# Editing a minibinder against a Fis family transcriptional regulator

The surface covered by the binder was an arginine-rich helix and its neighbouring loops, on a Fis family transcriptional regulator from Actinomyces urogenitalis. Arginine offers a partner a positively charged tip for salt bridges and a long stem to pack against.

Target sequence, possibly one domain of the protein: MRAFSLSDGVGVMDPITYLDELESVFDAERRAQVAGQGADLAEAEAATVKLEARLRARLGQRLRVLTRGGALVDLLARHLGDDVLIGQAPGGGVVMVRTAAIAVVVPQTAGEAGQARRWRSARAVLRDLRRRRARVSLSLPAGSVTGTIVQVGQDYVELAVELSHRVPVGGGGQRVAIALGAIEVVREC

Starting binder, 85 residues: GLKELVEEFKKELKENPEKYAGSKITANELVRSAEDFLNNKDEYTKDFIEFLIGEARDMREEFPPDQELPKKVADAYIEVLKENL

Computed backbone of the complex, before any changes:
């Protein structure tokens, strides 16, 4: 899906399919405008596009990020992947924020020139945290979960969730599958 | 070498997409990582090359046991990464 070929330009689209797509776009746009939802979606999409360019310019700087789900995170921005902003917490642990989940970015200080790893994706960050057996906290729109990464799937992560302060009986906490698209922030604990 | 194996794997992915459907994201990640490294070797620190070796080993194990070509690509990539430490 992310692969995009210039050879697949508009000129090869069959006319009936083209007309159907236009009608779908107009119908969706009309409903959104009537409900008032189109303005919110357009602002979010525009902010995301511009935000990625602004985030790339801010690599090496300390940022404060507020997510759409209400998580507040401070990080030294190190790398901008395909859909993630990656950096370090003030204590030095890895922080990952999905760029689509970012609502507000506040630069904190003048940038520090730094060497950053070139993570390409959330999956790469999660694999690294799994290899290091890191304890992680995942911020979701509905709340947060803490645990250790058992497996990184194609579009999900399996987490052994901590359920109790006591030593778990029979293999620790519950294992859950969390959709990668639902994760707003990953913090190494 | 690695470049030839990557091109062979890219062709295989195009010609047999159903064979790799269950590991398609990993396959694309492996190809991208290997190509990015081959095109930008002088831009990588030794620490990041060590990270990429760990990544390549993990990607290798995400393919079913009977898919030999992606494992050959990952193994060749790991060898090239080690040569650049």
């Amino acid at each position: 899906m992310r692969a995009f070929s210039l050879s697949d330009g508009v000129g090869v689209m069959d006319p009936i399919t083209y007309l159907d797509e236009l009608e779908s776009v107009f119908d969706a746009e009309r409903r959104a405008q009537v409900a008032g939802q189109g303005a919110d979606l357009a602002e979010a999409e525009a902010a995301t596009v511009k935000l990625e360019a602004r985030l790339r310019a801010r690599l090496g700087q300390r940022l404060r990020v507020l997510t759409r789900g209400g998580a507040l995170v401070d990080l030294l921005a190190r790398h901008l992947g395909d859909d993630v902003l990656i950096g370090q917490a003030p204590g030095g642990g890895v922080v990952m924020v999905r760029t689509a989940a970012i609502a507000v970015v506040v630069p904190q200080t003048a940038g520090e020139a730094g060497q950053a790893r070139r993570w390409r994706s959330a999956r790469a960050v999660l694999r690294d945290l799994r290899r290091r057996r890191a304890r992680v906290s995942l911020s979701l729109p509905a709340g947060s979960v803490t645990g250790t990464i058992v497996q990184v799937g194609q579009d999900y992560v399996e987490l052994a969730v901590e359920l109790s302060h006591r030593v778990p009986v029979g293999g620790g906490g519950q294992r859950v599958a969390i959709a990668l698209g639902a994760i707003e922030v990953v913090r190494e604990c | 070498g690695l470049k030839e194996l990557v091109e062979e794997f890219k062709k295989e992915l195009k010609e047999n997409p159903e064979k790799y459907a269950g590991s398609k994201i990993t396959a694309n990640e492996l190809v991208r990582s290997a190509e990015d490294f081959l095109n930008n070797k002088d831009e990588y620190t030794k620490d990041f090359i060590e990270f990429l070796i760990g990544e390549a080993r993990d990607m290798r194990e995400e393919f079913p046991p009977d898919q030999e070509l992606p494992k050959k690509v990952a193994d060749a990539y790991i060898e090239v990464l080690k040569e650049n430490l």

The target helix carried R123, A124, R127, D128 and R131, while loops supplied D82, R118 through S121, and Q154. The binder faced them with its second and third helices. All structures and changes in binding described here were computed, and none was measured. Each candidate was made from the working design, the best one up to that point, and compared with it.

## Candidate 1: E62->S

The E62->S variant was predicted to bind the target far worse. Binder E62, in helix 3, had formed salt bridges with target R123 and R127. Serine is short and neutral, and with it the binder had no reliable placement, probably because this charge pairing was gone. The starting sequence remained the working design.

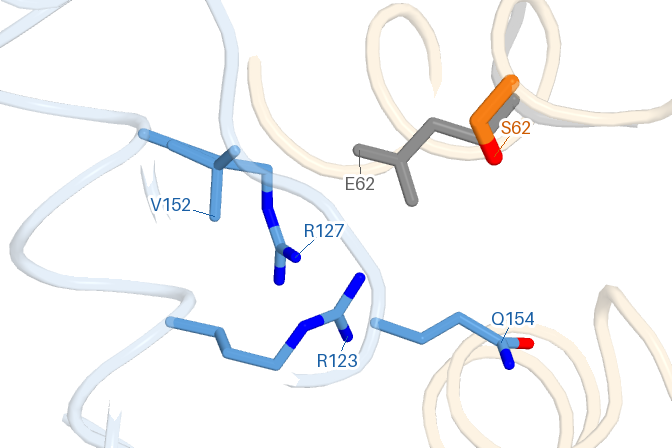
E62->S is shown with the old side chain in gray, the new one in orange, and target R123, R127, V152 and Q154 in blue. The close-ups each come from a single predicted structure, whose polar contacts are dashed; the text counts only contacts that most of the models share.

## Candidate 2: K24->I and D58->T

Together, K24->I and D58->T made predicted binding much weaker. Binder K24, in helix 2, had only grazed target Q154, whereas D58, in helix 3, had rested against target R127 and R131 and paired with the charge of R131. No dependable bound structure emerged. Losing the aspartate seemed the likelier cause, although the edits were not separated. Neither was kept.

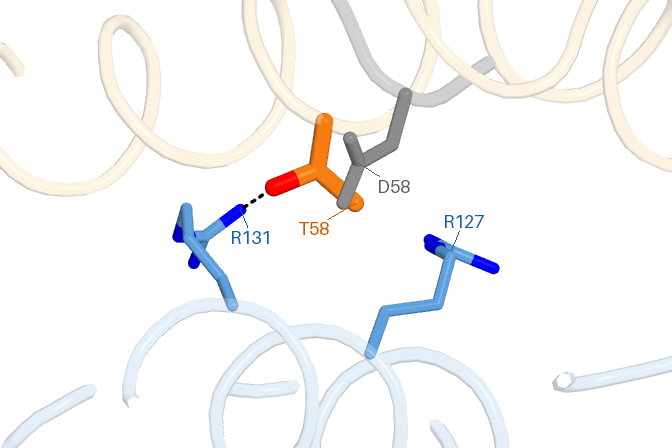
D58->T is shown beside target R127 and R131.

## Candidate 3: G54->I and E55->W

With G54->I and E55->W, predicted affinity went sharply down. In binder helix 3, the backbone of G54 had hydrogen-bonded to target R131, and E55 had lain against target A124 while bridging to R127 and R131. The variant could not be placed with confidence. Added bulk, lost charge or both could have been responsible, and the pair was dropped.

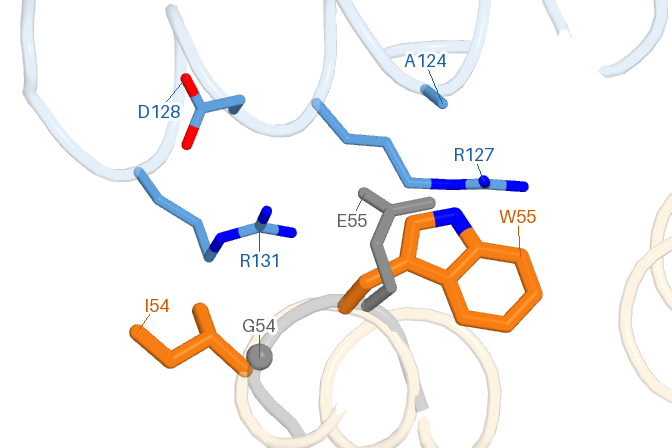
G54->I and E55->W are overlaid on the earlier design's pose, with target A124, R127, D128 and R131.

## Candidate 4: E29->W

The E29->W variant was expected to bind far less well. From helix 2, binder E29 had leaned on target R123 and formed salt bridges with R123 and R127. Tryptophan can stack against arginine, but here it gave no trustworthy binding mode, suggesting that a large neutral ring could not stand in for the carboxylate. E29 stayed.

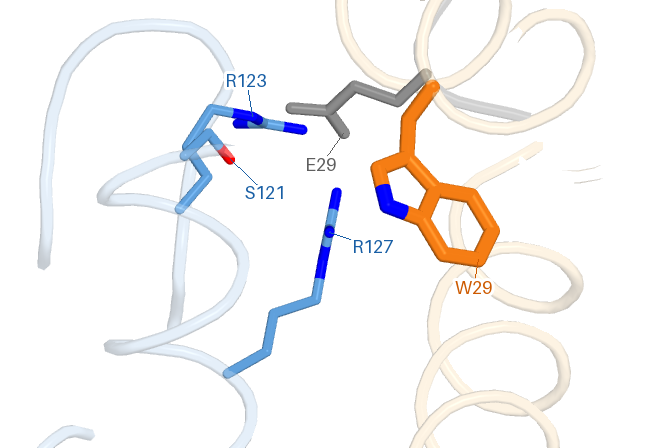
E29->W is overlaid on the earlier design's pose, with target S121, R123 and R127.

## Candidate 5: E62->G

E62->G weakened predicted binding. Glycine removed the binder side chain that had paired with target R123 and R127, and the bound arrangement became uncertain. As with serine, the missing charge was a plausible cause, though the contacts did not explain why glycine cost less. The edit was discarded.

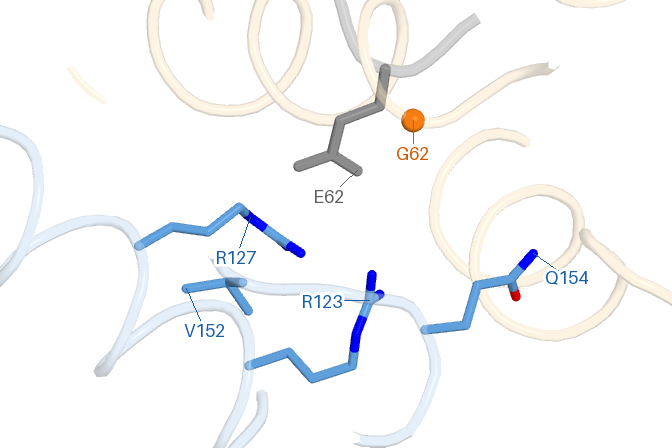
E62->G is shown with target R123, R127, V152 and Q154.

## Candidate 6: T26->E and D58->W

For T26->E with D58->W, computed affinity fell steeply. Binder T26, in helix 2, had hydrogen-bonded to target R123 and Q154, with a backbone bond to Q154 as well, and binder D58 had paired with target R131. The variant found no convincing position on the target. Its net charge was unchanged, which suggested that the location and shape of side chains mattered too. Neither edit was carried forward.

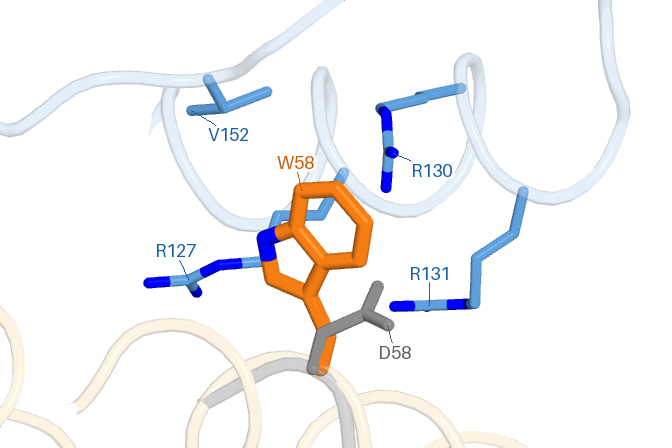
D58->W is overlaid on the earlier design's pose, with target R127, R130, R131 and V152.

## Candidate 7: I25->L

The I25->L variant was predicted to bind about as well as the working design. In binder helix 2, leucine sat against target R123 and Q154 just as isoleucine had, and the backbone hydrogen bond to Q154 survived. These similarly sized hydrophobic residues appeared interchangeable here. With nothing gained, the working design kept I25.

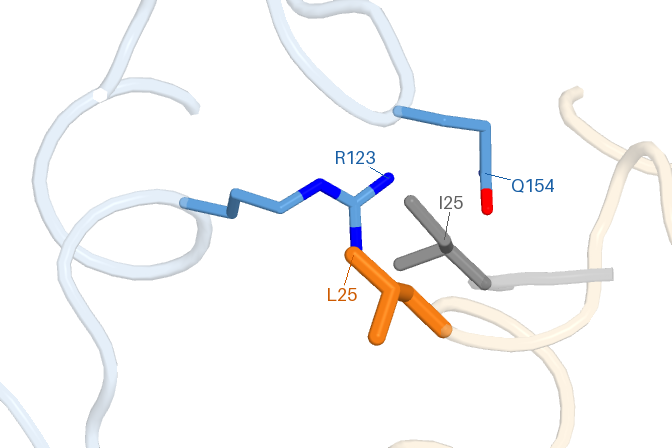
I25->L is shown beside target R123 and Q154.

## Candidate 8: R32->K and F48->E

R32->K and F48->E together improved predicted binding. In helix 2, binder R32 had formed a salt bridge with target D82, while the new lysine made no lasting contact. In helix 3, binder F48 had lain against target R117 and R118, and the glutamate touched only R117.

These contacts did not explain the gain. An acid near an arginine-rich stretch may have improved the overall charge match, but neither edit was tested alone. Both entered the working design.

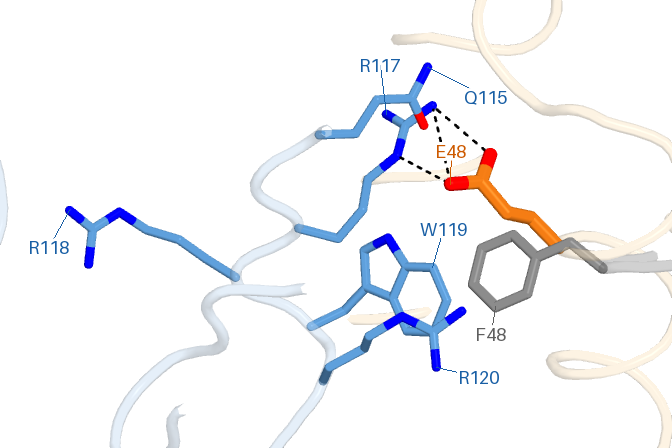
F48->E is shown with target Q115, R117, R118, W119 and R120.

## Candidate 9: I25->P and G54->A

With I25->P and G54->A, predicted affinity went up. Binder P25 still rested on target Q154, but gave up the backbone hydrogen bond to it and the contact with R123. Binder A54 packed against target R131, where glycine had made a backbone hydrogen bond. Elsewhere, binder K32 and F51 gained packing with target R120 and R117, respectively, while binder E29 and D58 lost theirs with R123 and R131.

Proline restricts the backbone and alanine favors a helix more than glycine does, so either might have steadied the binder. The credit could not be divided, and both joined the working design.

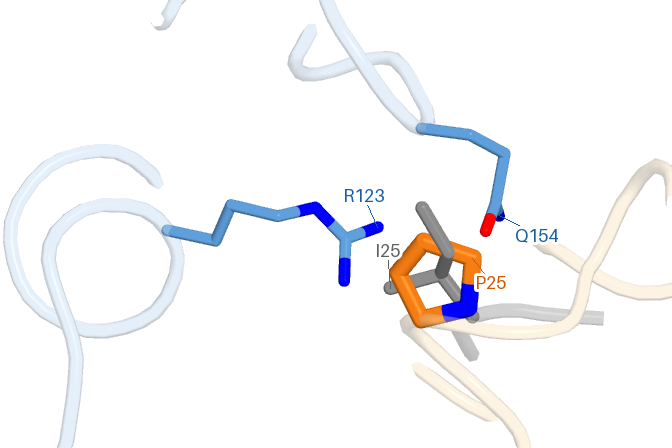
I25->P is shown beside target R123 and Q154.

## Candidate 10: E55->Y

The E55->Y variant was modelled as binding far worse. Binder E55 had touched target A124 and formed salt bridges with R127 and R131, and tyrosine left the complex without a reliable structure. This single edit suggested that a bulky neutral ring was a poor match for those arginines. It was not kept.

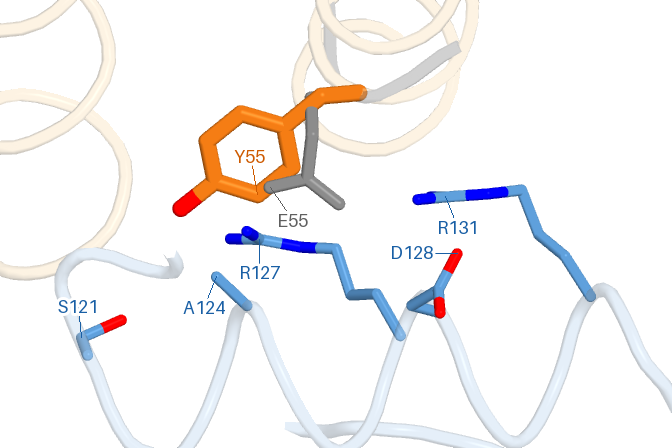
E55->Y is overlaid on the earlier design's pose, with target S121, A124, R127, D128 and R131.

## Candidate 11: E29->W

Applied to the updated working design, E29->W made predicted binding much weaker. Binder E29 no longer packed against target R123, but still paired with the charges of R123 and R127. Tryptophan again left the placement uncertain, pointing to those salt bridges as the glutamate's likely contribution. E29 was retained.

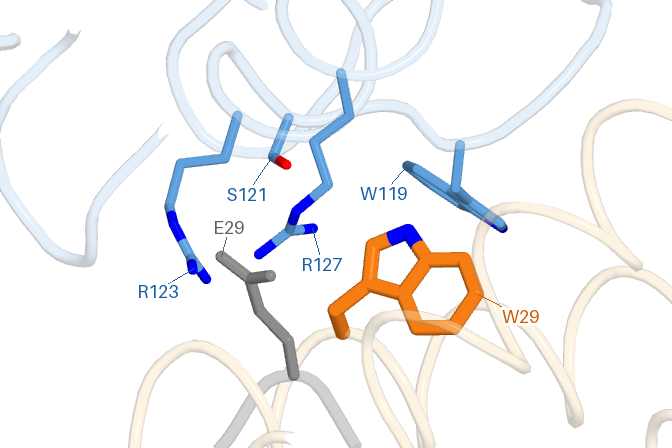
E29->W is shown with target W119, S121, R123 and R127.

## Candidate 12: F51->L

After F51->L, computed affinity dropped sharply. Binder F51, in helix 3, had nestled against target R117, W119 and D128, and the leucine variant had no dependable bound position. Leucine is also hydrophobic, so the size or flat face of the ring probably mattered. The working design kept F51.

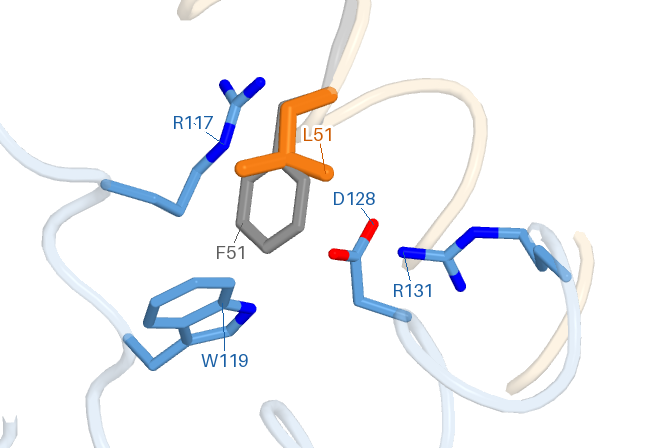
F51->L is overlaid on the earlier design's pose, with target R117, W119, D128 and R131.

## Candidate 13: K24->F and E62->F

The variant carrying K24->F and E62->F was predicted to bind far worse. Binder position 24 lost its faint contact with target Q154. Binder F62 lay against Q154, in place of the glutamate's salt bridges to target R123 and R127. A backbone hydrogen bond to Q154 also passed from binder T26 to G22. The result fitted a need for charge at position 62, although F24 may have contributed. Both edits were dropped.

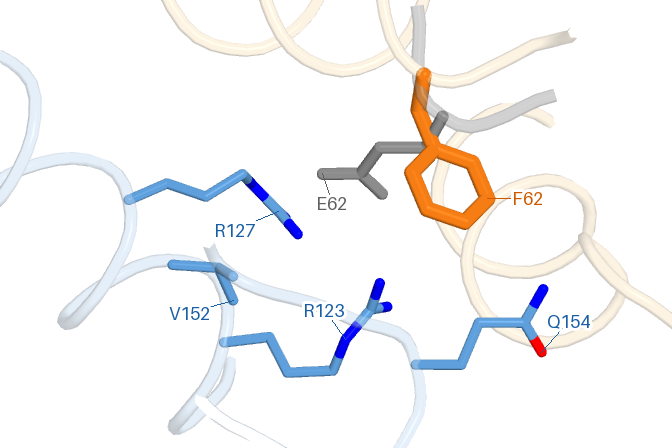
E62->F is shown with target R123, R127, V152 and Q154.

## Candidate 14: E43->D and E55->M

E43->D and E55->M together greatly weakened predicted binding. At the end of helix 2, binder E43 had only brushed target R118, and D43 made a backbone hydrogen bond to it. Binder M55 still touched target A124 but lacked the salt bridges to R127 and R131, and binder A54 lost its packing against R131. Contact with A124 was apparently not enough without the charge, though D43 could not be cleared of blame. Neither edit was kept.

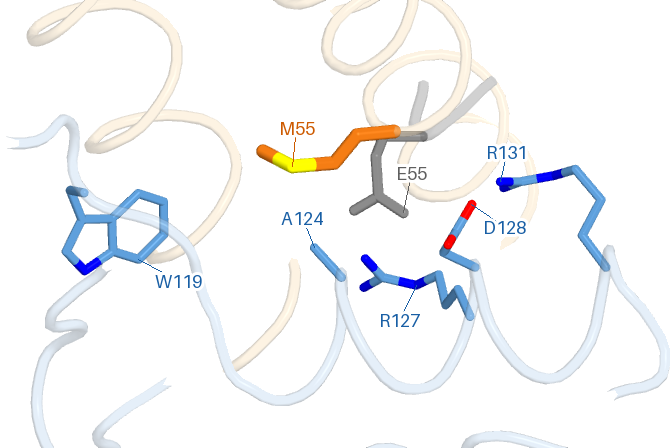
E55->M is shown with target W119, A124, R127, D128 and R131.

## Candidate 15: E55->D

With E55->D, predicted affinity rose greatly. Aspartate is one methylene shorter than glutamate, yet binder D55 preserved the contact with target A124 and the salt bridges to R127 and R131. Around it, binder E29 gained packing against target W119, S121 and R123. Binder K32 lost its contact with target R120, binder D36 its salt bridge to R120, and binder F51 its contact with target R117.

The shorter acid may have let the helices settle into a better fit while keeping the charge pairing. Whatever the mechanism, the gain belonged to this edit alone, and D55 entered the working design.

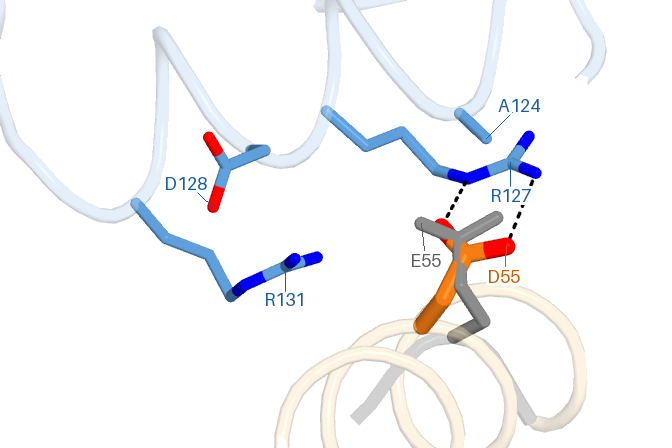
E55->D is shown with target A124, R127, D128 and R131.

## Candidate 16: D58->N and E62->P

The variant with D58->N and E62->P was expected to bind much more weakly. Binder D58 had lain along target R127 and R131, bridging to the latter, while binder E62 had paired with target R123 and R127 and hydrogen-bonded to Q154. No credible placement remained. Both edits removed a charge, and proline may also have distorted helix 3. The pair was discarded.

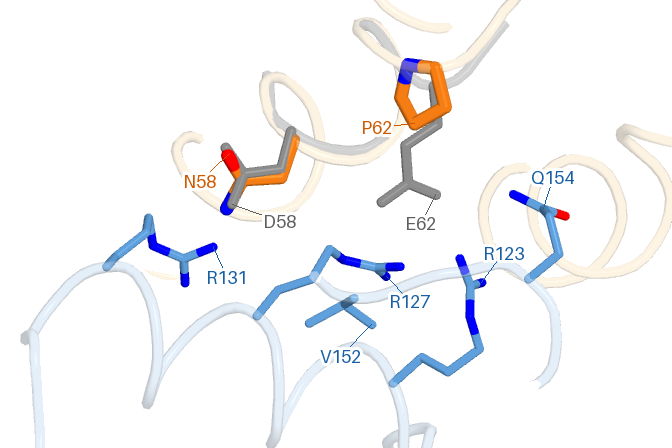
D58->N and E62->P are overlaid on the earlier design's pose, with target R123, R127, R131, V152 and Q154.

## Candidate 17: Y44->A and F51->N

Y44->A and F51->N made predicted binding far worse. Binder Y44, in a loop, had rested on target R118, and alanine held no stable contact. Binder F51 had by now settled against target R120, A124 and D128, whereas asparagine touched R117. The binder shifted, with its E29 losing target W119 and S121 and its K32 losing W119. Removing either ring could have loosened the fit, and the working design stayed as it was.

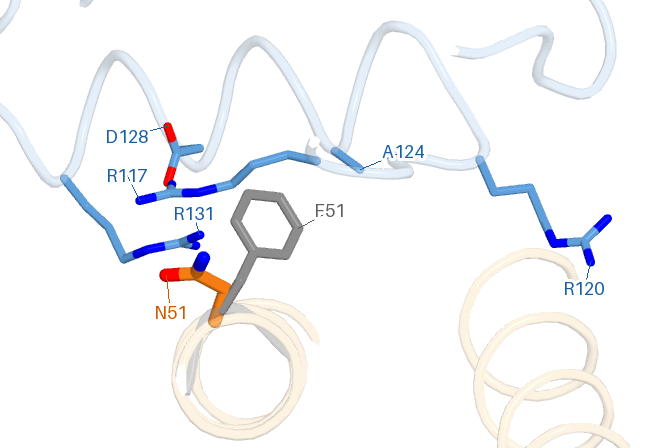
F51->N is shown with target R117, R120, A124, D128 and R131.

## The final design

Candidate 15 was the best overall, carrying I25->P, R32->K, F48->E, G54->A and E55->D. It was predicted to bind far better than the starting design, and its interface was modelled with confidence.

Final sequence: GLKELVEEFKKELKENPEKYAGSKPTANELVKSAEDFLNNKDEYTKDEIEFLIADARDMREEFPPDQELPKKVADAYIEVLKENL

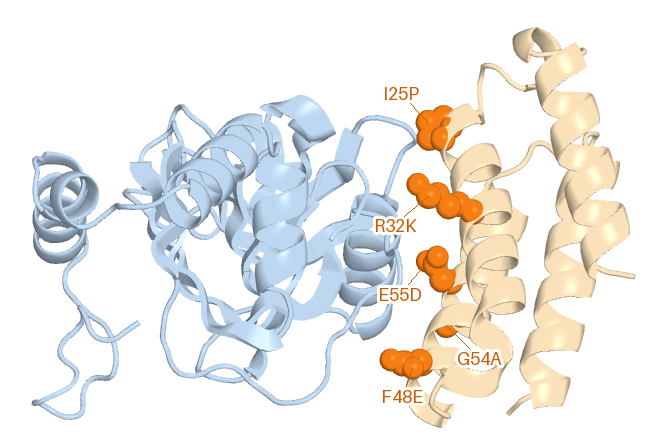
The whole final complex is shown with the target in pale blue, the binder in pale orange, and the side chains that differ from the start as orange spheres.

## What this target wants from a binder

The predictions favored acids at binder positions 29, 55, 58 and 62, facing the arginines of the target helix. E29 and E62 paired with target R123 and R127, D55 with R127 and R131, and D58 with R131. Length mattered at position 55, where aspartate far outperformed glutamate. The case for D58 was less direct, since it was never edited alone.

They also favored an aromatic ring at binder position 51, where even leucine fell far short. In the final model, binder T26 hydrogen-bonded to target R123 and Q154, binder Y44 and E48 engaged target R118 through packing and a salt bridge, and binder K32 paired with target D82. Position 25 accepted several nonpolar residues, and a small alanine fitted at 54. P25, K32, E48 and A54 all arrived in paired edits, so their individual value remained unknown.

The changes to avoid were those that replaced a central acid with a neutral residue, whether small or bulky, or that removed the ring of F51. Every candidate that did so was predicted to bind worse.